Scientist: The target is the RNA polymerase-binding transcription factor DksA from Planctomycetota: MQDLSAIRQRLQHDLREQIQRVENFENRLRQPGDEDWEEQATQRSNDEVLQSLSVQAHEEIEQIRRAISRIDEGSYGRCARCDKPISQARLELMPYTTTCVDCA

The starting antibody Fv, numbered sequentially along each chain, is: VH: EVQLQQSGAELVKPGASVKISCKASGYTFTDYRMNWVKQSRGKSLEWIGYIAPRSDYTNYNQRFKGKATLTVDKSSSTAYIQLNSLTSEDSAVYYCARESEKALGSMGYWGQGTSVTVSS VL: DIVMTQTTSSLSASLGDRVTISCRASQDIIHFLNWYQQKPDGTVKLLLYYAHYLESGVPSRFSGSGSGTDYSLTISNLEPEDIATYYCQQGYSTTATFGGGTKLEIK

Predicted structure:
Amino acid sequence: MQDLSAIRQRLQHDLREQIQRVENFENRLRQPGDEDWEEQATQRSNDEVLQSLSVQAHEEIEQIRRAISRIDEGSYGRCARCDKPISQARLELMPYTTTCVDCA
Amino acid sequence: EVQLQQSGAELVKPGASVKISCKASGYTFTDYRMNWVKQSRGKSLEWIGYIAPRSDYTNYNQRFKGKATLTVDKSSSTAYIQLNSLTSEDSAVYYCARESEKALGSMGYWGQGTSVTVSS
Amino acid sequence: DIVMTQTTSSLSASLGDRVTISCRASQDIIHFLNWYQQKPDGTVKLLLYYAHYLESGVPSRFSGSGSGTDYSLTISNLEPEDIATYYCQQGYSTTATFGGGTKLEIK
């Protein structure tokens, strides 16, 4: 039996963590570059990595927000494609999933 | 392609009710929230609320509770807004707008709008 | 409710110009900001989501920036089809709110 309140609290914690990661990446991206050529080249490489990580974190943020929304709307833990229950084991491993194994 | 087709313009008298339809096609109707947005002439867009068609869950802007009622007909993939006890303040264009699959809280696809004119 | 403010209600610019439209939120909305274009015929479309990602099919001359409470939309190389009103909207809260809009005119 799933405790939706506890799951919702964990998802909200995960959401705050990912939002903080995005803000940290974007704060780093706003800092002025160094004048040293070698450090500027390293900073450009780091900026590309930070932008890629920021995109990934935004995608996870949206997955978490959808999971919370599904809890609030009464549809969490049901497959979006076939409307069958998603297994508890799958939800414990992938709390953001919206599809059962057969529809994935 | 996602398409939202709204019903035609309405000219109504004060105190009446009106029901606007928004027929969806090109996607699985029950997978996405449907928003409704009001725009009075010369004014900004104002969010009315959304309905989640799978569960009939509704979330309203407090200013529209009692004024607007959101419903869906899943068999025809159609969302509705009913507006009650109309006054001249309700004269506006009303849009349906489906949420985006990429960003919760965004409105990725819009109907063409339905003009409602309330006059005596 | 989170109040969204676009202090510039109307803007006039020439073809080829770069214009910037500002939007301010009454609290931190953590990049949950969307931009919409409404053409004079009433047609509305999503331009940007999450402050700076372009919706599919939107030209790259549109870009978004900002964080916290302060956001902006930039249109580079202004074209005639860009005559429209531009709205910001926060998607942070479960109750969406829009800015007042900025009408862009091309002289």

Colleague: Every structure and outcome here is computed, and none has experimental confirmation.

Scientist: Take histidine in place of L:Phe32 and phenylalanine in place of L:Tyr92, where L: and H: mark the binder's light and heavy chains. Should that bind worse than the start?

Colleague: Yes, it is predicted to bind far worse. L:Phe32, in CDR-L1, rests against target Ile19, Ile61 and Arg65, while L:Tyr92 only grazes Arg65. The variant has no reliable pose. Histidine may be too polar for the isoleucines, though this pair cannot separate the two effects.

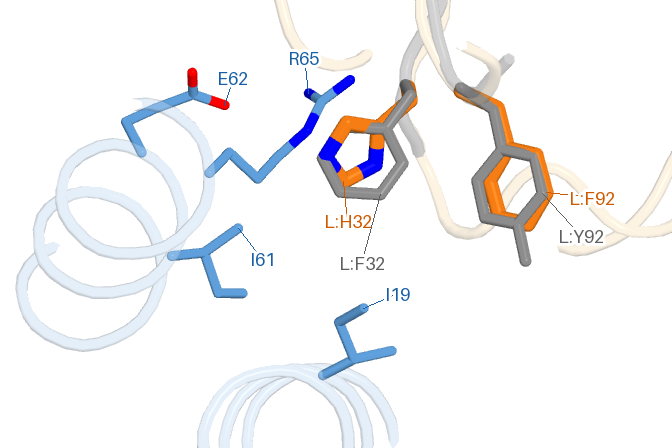
Histidine in place of L:Phe32 and phenylalanine in place of L:Tyr92, overlaid on the earlier pose, with old side chains gray, new ones orange, and target Ile19, Ile61, Glu62 and Arg65 blue. The close-ups each come from a single predicted structure, whose polar contacts are dashed; the text follows the consensus of the predictions, so the two can differ.

Scientist: What verdict would you give glutamine in place of L:Phe32 alone?

Colleague: Unfavourable; predicted binding falls sharply. This substitution is enough to leave the binder's placement uncertain. The ring probably gives the target's isoleucines a broad nonpolar surface that a flexible, polar amide cannot supply.

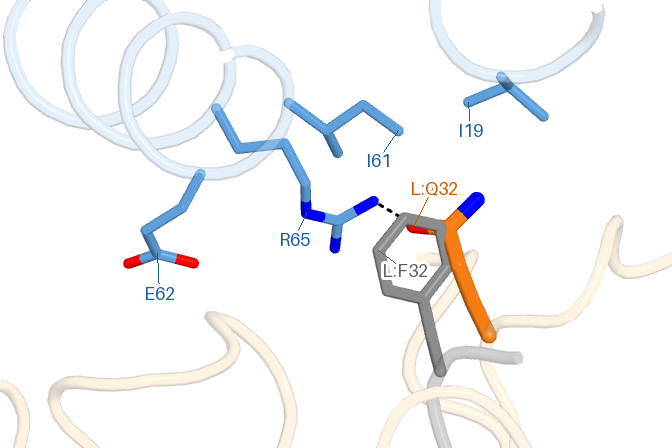
Glutamine in place of L:Phe32, with target Ile19, Ile61 and Arg65.

Scientist: Evaluate arginine in place of H:Tyr50, histidine in place of H:Ser100, proline in place of H:Leu104 and alanine in place of L:Gly91: better, worse or equivalent?

Colleague: A far worse binder, as modelled, with no dependable pose. H:Tyr50 hydrogen-bonds to target Glu73, and the other three original residues bond through their backbones to the helix carrying target Glu62, Arg65 and Arg66. Proline lacks a backbone NH and could disrupt that network, but any of the four may contribute.

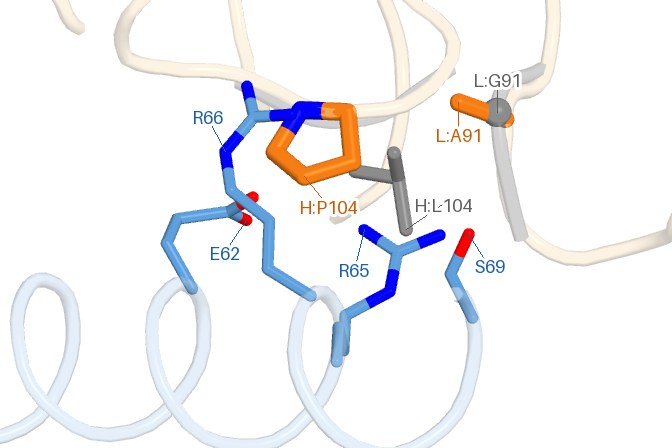
Proline in place of H:Leu104 and alanine in place of L:Gly91, overlaid on the earlier pose by target Glu62, Arg65 and Arg66.

Scientist: Suppose someone swaps in arginine in place of H:Ala103. Is that an upgrade?

Colleague: No, the prediction is more of a wash. This CDR-H3 alanine brushes target Glu62 and Arg66. Arginine only brushes Glu62, forming no salt bridge despite the opposite charges. Elsewhere, H:Arg54 loses its bridge to target Asp83. The start remains the working design.

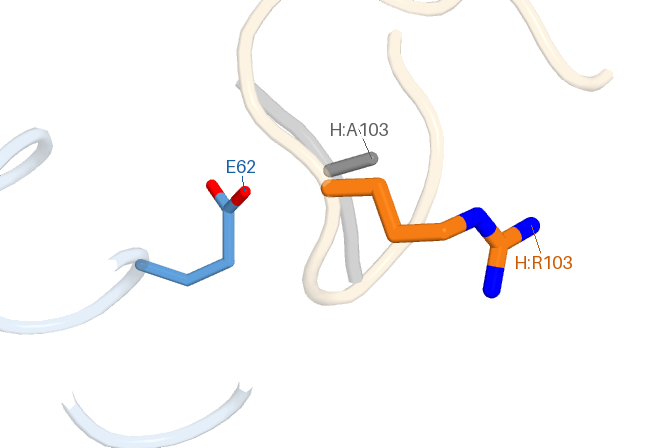
Arginine in place of H:Ala103, with target Glu62.

Scientist: Should isoleucine in place of H:Leu104, with arginine in place of L:Ala51, bind worse than the working design?

Colleague: No, it should bind better, and both carry forward. Isoleucine keeps leucine's packing against target Arg65 and Arg66 and adds Glu62, retaining the backbone bond to Glu62 but not Arg65. L:Arg51 forms a salt bridge to target Glu26 where alanine has no lasting contact, though it nears the positive Arg30, and L:His31 loses its bond to Glu26. Either substitution could supply the gain.

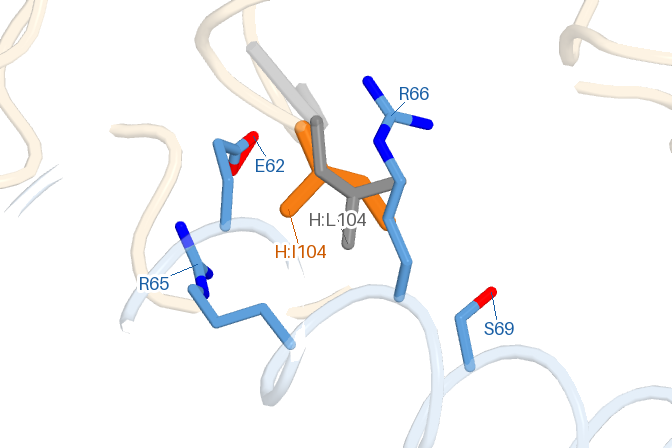
Isoleucine in place of H:Leu104, with target Glu62, Arg65 and Arg66.

Scientist: What is your verdict on serine in place of H:Tyr57 with histidine in place of L:Phe32?

Colleague: Unfavourable; computed binding drops steeply, and no clear pose emerges. Serine removes a ring that lies against target Glu73, and histidine again puts a polar group by the target's isoleucines. That fits a need for a nonpolar L:32, without isolating it.

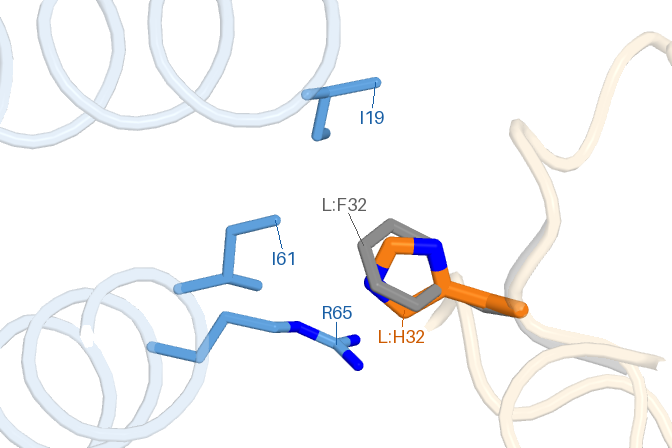
Histidine in place of L:Phe32, overlaid on the earlier pose by target Ile19, Ile61 and Arg65.

Scientist: Evaluate glycine in place of H:Arg54, lysine in place of H:Ser55, arginine in place of H:Tyr57 and glycine in place of L:Tyr49.

Colleague: A far worse predicted binder, which cannot be placed reliably. In the working design, H:Ser55 bonds to the backbone of target Glu73, H:Tyr57 leans on that residue, and H:Arg54 sits near the like-charged target Arg81. Framework L:Tyr49 has no stable contact. Disturbing the hold on Glu73 may outweigh any relief of repulsion, and the glycines could loosen the binder.

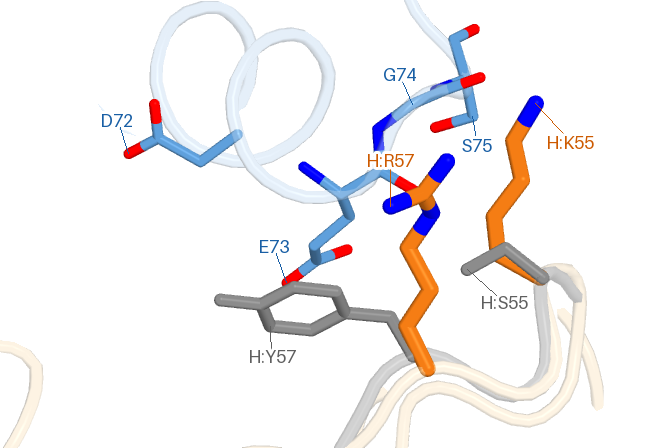
Lysine in place of H:Ser55 and arginine in place of H:Tyr57, overlaid on the earlier pose by target Asp72 through Ser75.

Scientist: Would aspartate in place of H:Tyr50 be an upgrade?

Colleague: No, a large predicted downgrade, with the pose unresolved. This CDR-H2 tyrosine both hydrogen-bonds to target Glu73 and presses against it. Aspartate is probably too short to do either, and it brings negative charge toward a glutamate.

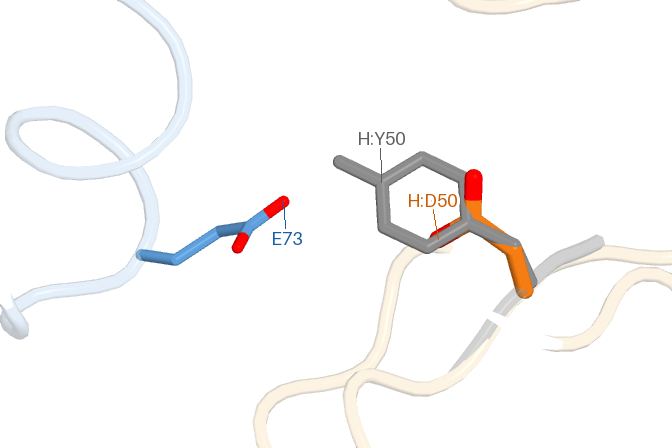
Aspartate in place of H:Tyr50, overlaid on the earlier pose by target Glu73.

Scientist: Should serine in place of H:Tyr32 weaken binding?

Colleague: No, it is expected to bind about the same, and the working design stays. This CDR-H1 tyrosine only skims target Arg66, and serine makes no regular contact, so the ring seems to contribute little.

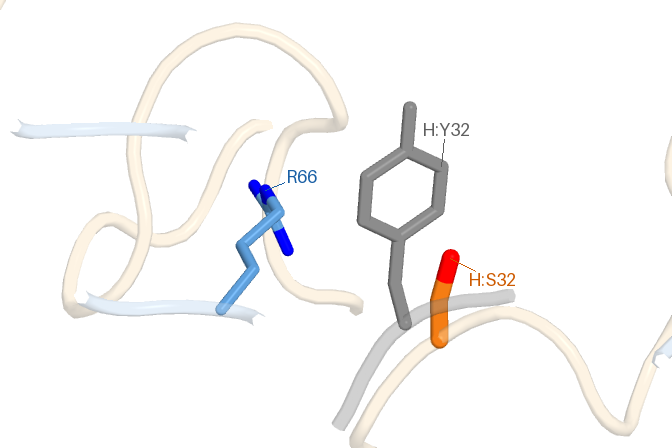
Serine in place of H:Tyr32, with target Arg66.

Scientist: What verdict would you give phenylalanine in place of L:Tyr53?

Colleague: Favourable; predicted binding goes up, and it joins the working design. Both rings sit against target Val55 and His58 from CDR-L2, so the contacts alone don't explain the gain. Dropping the hydroxyl may make the ring easier to bury.

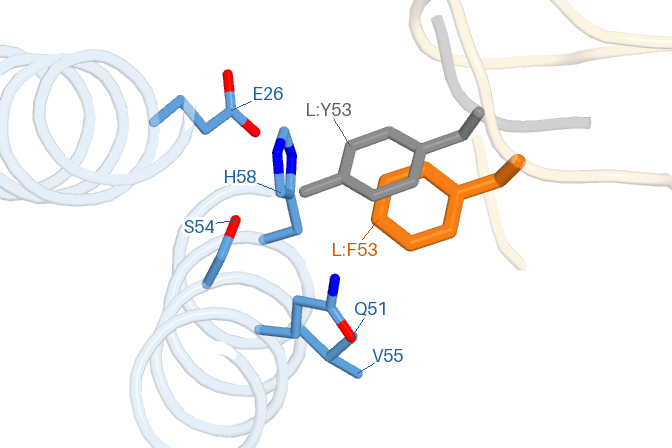
Phenylalanine in place of L:Tyr53, with target Val55 and His58.

Scientist: Evaluate phenylalanine in place of L:His31: better, worse or equivalent?

Colleague: A worse binder in the prediction. Histidine lies against target Val22, whereas phenylalanine meets Arg16 and Gln20, with the binder docked differently. The loss may reflect that shift more than the ring's local fit.

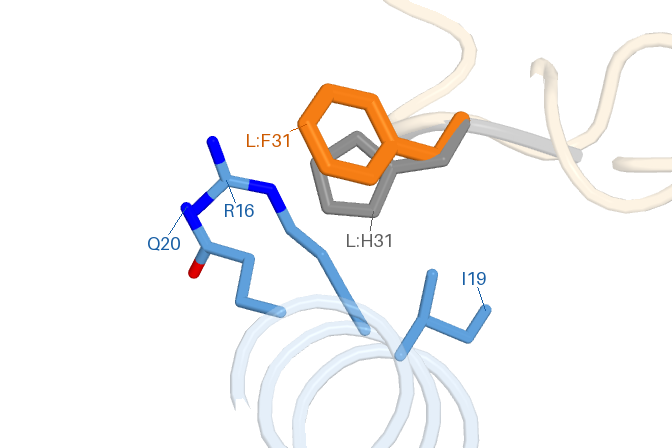
Phenylalanine in place of L:His31, with the old binder overlaid on the new pose by target Arg16, Ile19 and Gln20.

Scientist: Suppose we have phenylalanine in place of H:Arg54, lysine in place of H:Tyr57, tyrosine in place of H:Ile104 and lysine in place of L:Phe53. An upgrade?

Colleague: No, a severe computed downgrade, without a trustworthy pose. The substitutions remove H:Arg54's salt bridge to target Asp83, present in the working design, and the rings against target Glu73, Val55 and His58. Tyrosine may also crowd target Arg65 and Arg66, where isoleucine fits. No single cause can be picked out.

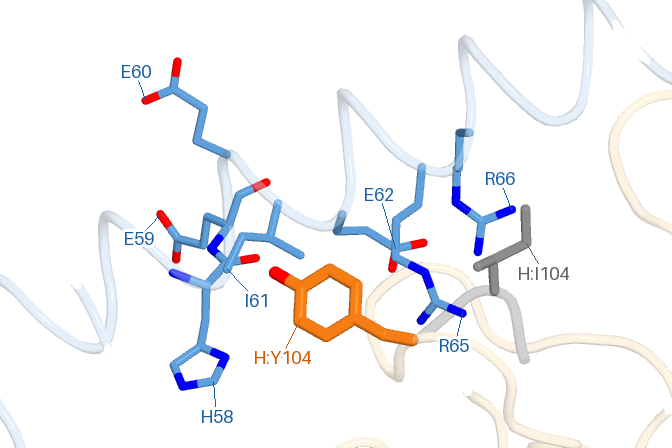
Tyrosine in place of H:Ile104, overlaid on the earlier pose by target Glu62, Arg65 and Arg66.

Scientist: Should phenylalanine in place of H:Met107 bind worse than the working design?

Colleague: No, about the same as modelled, and it is not kept. Neither side chain consistently reaches the target from this CDR-H3 position, although L:Phe32 loses its contact with target Ile19.

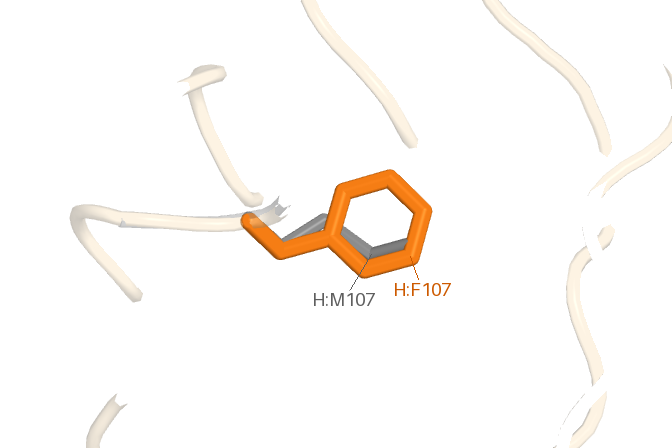
Phenylalanine in place of H:Met107, with no target residue close enough to draw.

Scientist: Your verdict on glycine in place of L:Arg51 with isoleucine in place of L:Phe53?

Colleague: Unfavourable; expected binding goes down. Glycine gives up the salt bridge to target Glu26, and isoleucine touches target His58 but no longer Val55. Those losses apparently outweigh removing a positive charge near target Arg30.

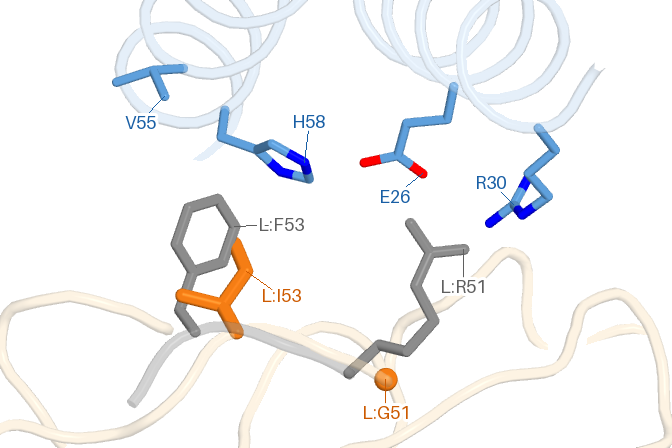
Glycine in place of L:Arg51 and isoleucine in place of L:Phe53, with target Glu26, Arg30, Val55 and His58.

Scientist: Evaluate histidine in place of H:Tyr57 with glutamine in place of H:Glu99.

Colleague: A worse binder, by prediction. Histidine preserves the packing against target Glu73, but neutral glutamine loses the salt bridge to target Arg66. The missing charge pair is a plausible cause, though the smaller ring could matter too.

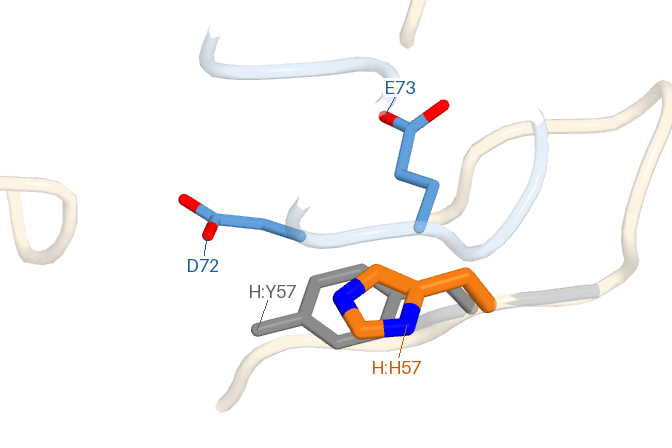
Histidine in place of H:Tyr57, with target Asp72 and Glu73.

Scientist: Suppose someone puts threonine in place of H:Ser55, glutamate in place of H:Lys102, phenylalanine in place of L:His31 and alanine in place of L:Glu55. An upgrade?

Colleague: Yes, a predicted upgrade, and all four carry forward. Threonine keeps the bond to target Glu73's backbone and adds packing against Ser75. L:Phe31 now stays on target Val22 and also reaches His58 and Ile61, so its effect seems to depend on the accompanying substitutions. H:102 only grazes target Glu62 and Arg66 either way, and L:55 makes no lasting contact. The bond from H:Arg33 to target Ser69 and the bridge from L:Arg51 to target Glu26 are lost. The credit belongs to the set.

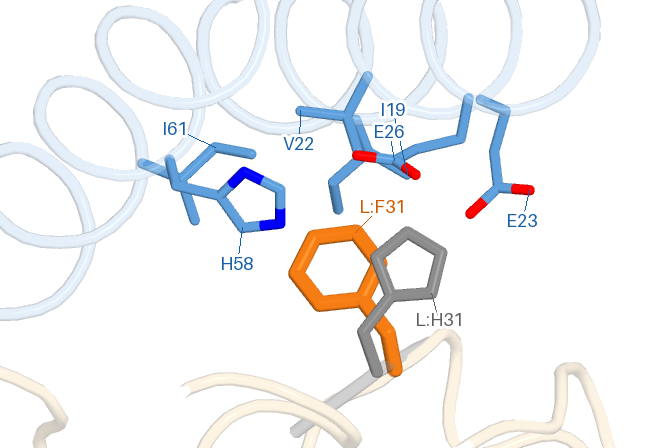
Phenylalanine in place of L:His31, with target Val22, His58 and Ile61.

Scientist: Should serine in place of H:Glu102 bind worse than this working design?

Colleague: Yes, far worse in the prediction, with no convincing pose. The glutamate hardly meets target Glu62 and Arg66, and earlier designs tolerate lysine here, so the contacts don't explain the drop.

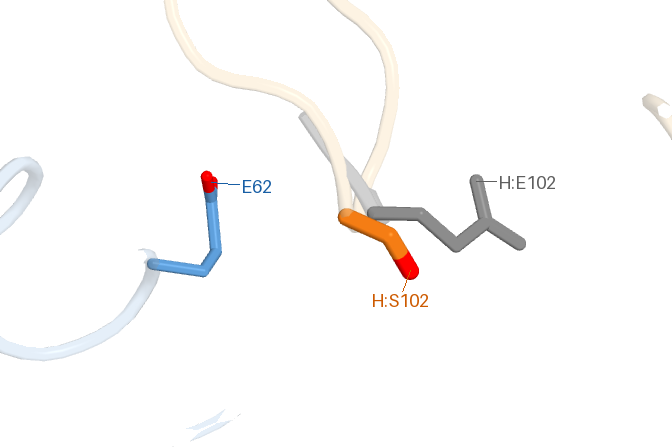
Serine in place of H:Glu102, overlaid on the earlier pose by target Glu62.

Scientist: Which design comes out best overall?

Colleague: The one carrying H:Thr55, H:Glu102, H:Ile104, L:Phe31, L:Arg51, L:Phe53 and L:Ala55. Its interface is confidently modelled, and it is predicted to bind far better than the start.

Its sequence is: VH: EVQLQQSGAELVKPGASVKISCKASGYTFTDYRMNWVKQSRGKSLEWIGYIAPRTDYTNYNQRFKGKATLTVDKSSSTAYIQLNSLTSEDSAVYYCARESEEAIGSMGYWGQGTSVTVSS VL: DIVMTQTTSSLSASLGDRVTISCRASQDIIFFLNWYQQKPDGTVKLLLYYRHFLASGVPSRFSGSGSGTDYSLTISNLEPEDIATYYCQQGYSTTATFGGGTKLEIK

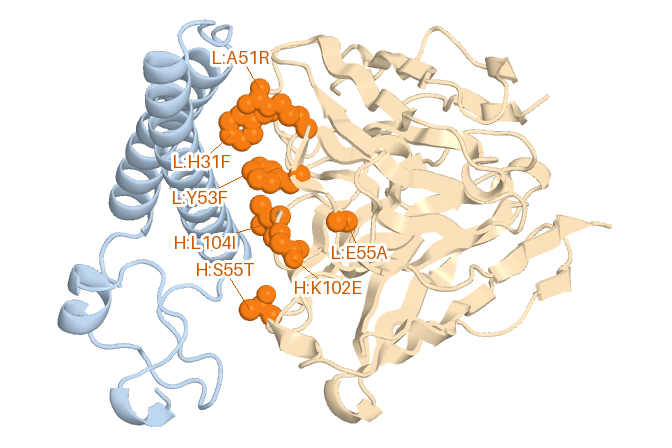
The whole final complex, with the target pale blue, the binder pale orange and side chains that differ from the start as orange spheres.

Scientist: What does this target want from a binder?

Colleague: On the light chain, the predictions favor nonpolar rings: L:Phe32 against target Ile19, Ile61 and Arg65, L:Phe53 against His58, and, with its accompanying substitutions, L:Phe31 by Val22. L:Arg51 finds an acidic partner, target Glu23 in the final design.

On the heavy chain, they favor surrounding target Glu73 with a salt bridge from H:Arg33, hydrogen bonds from H:Tyr50 and H:Thr55, and the ring of H:Tyr57. Along target Glu62, Arg65 and Arg66, they favor aliphatic packing from H:Ile104, a negative charge at H:99, and backbone bonds from CDR-H3 and CDR-L3.

They argue against polar residues at L:32, aspartate at H:50, serine at H:102 in the final background, and drastic changes to several contacting residues at once.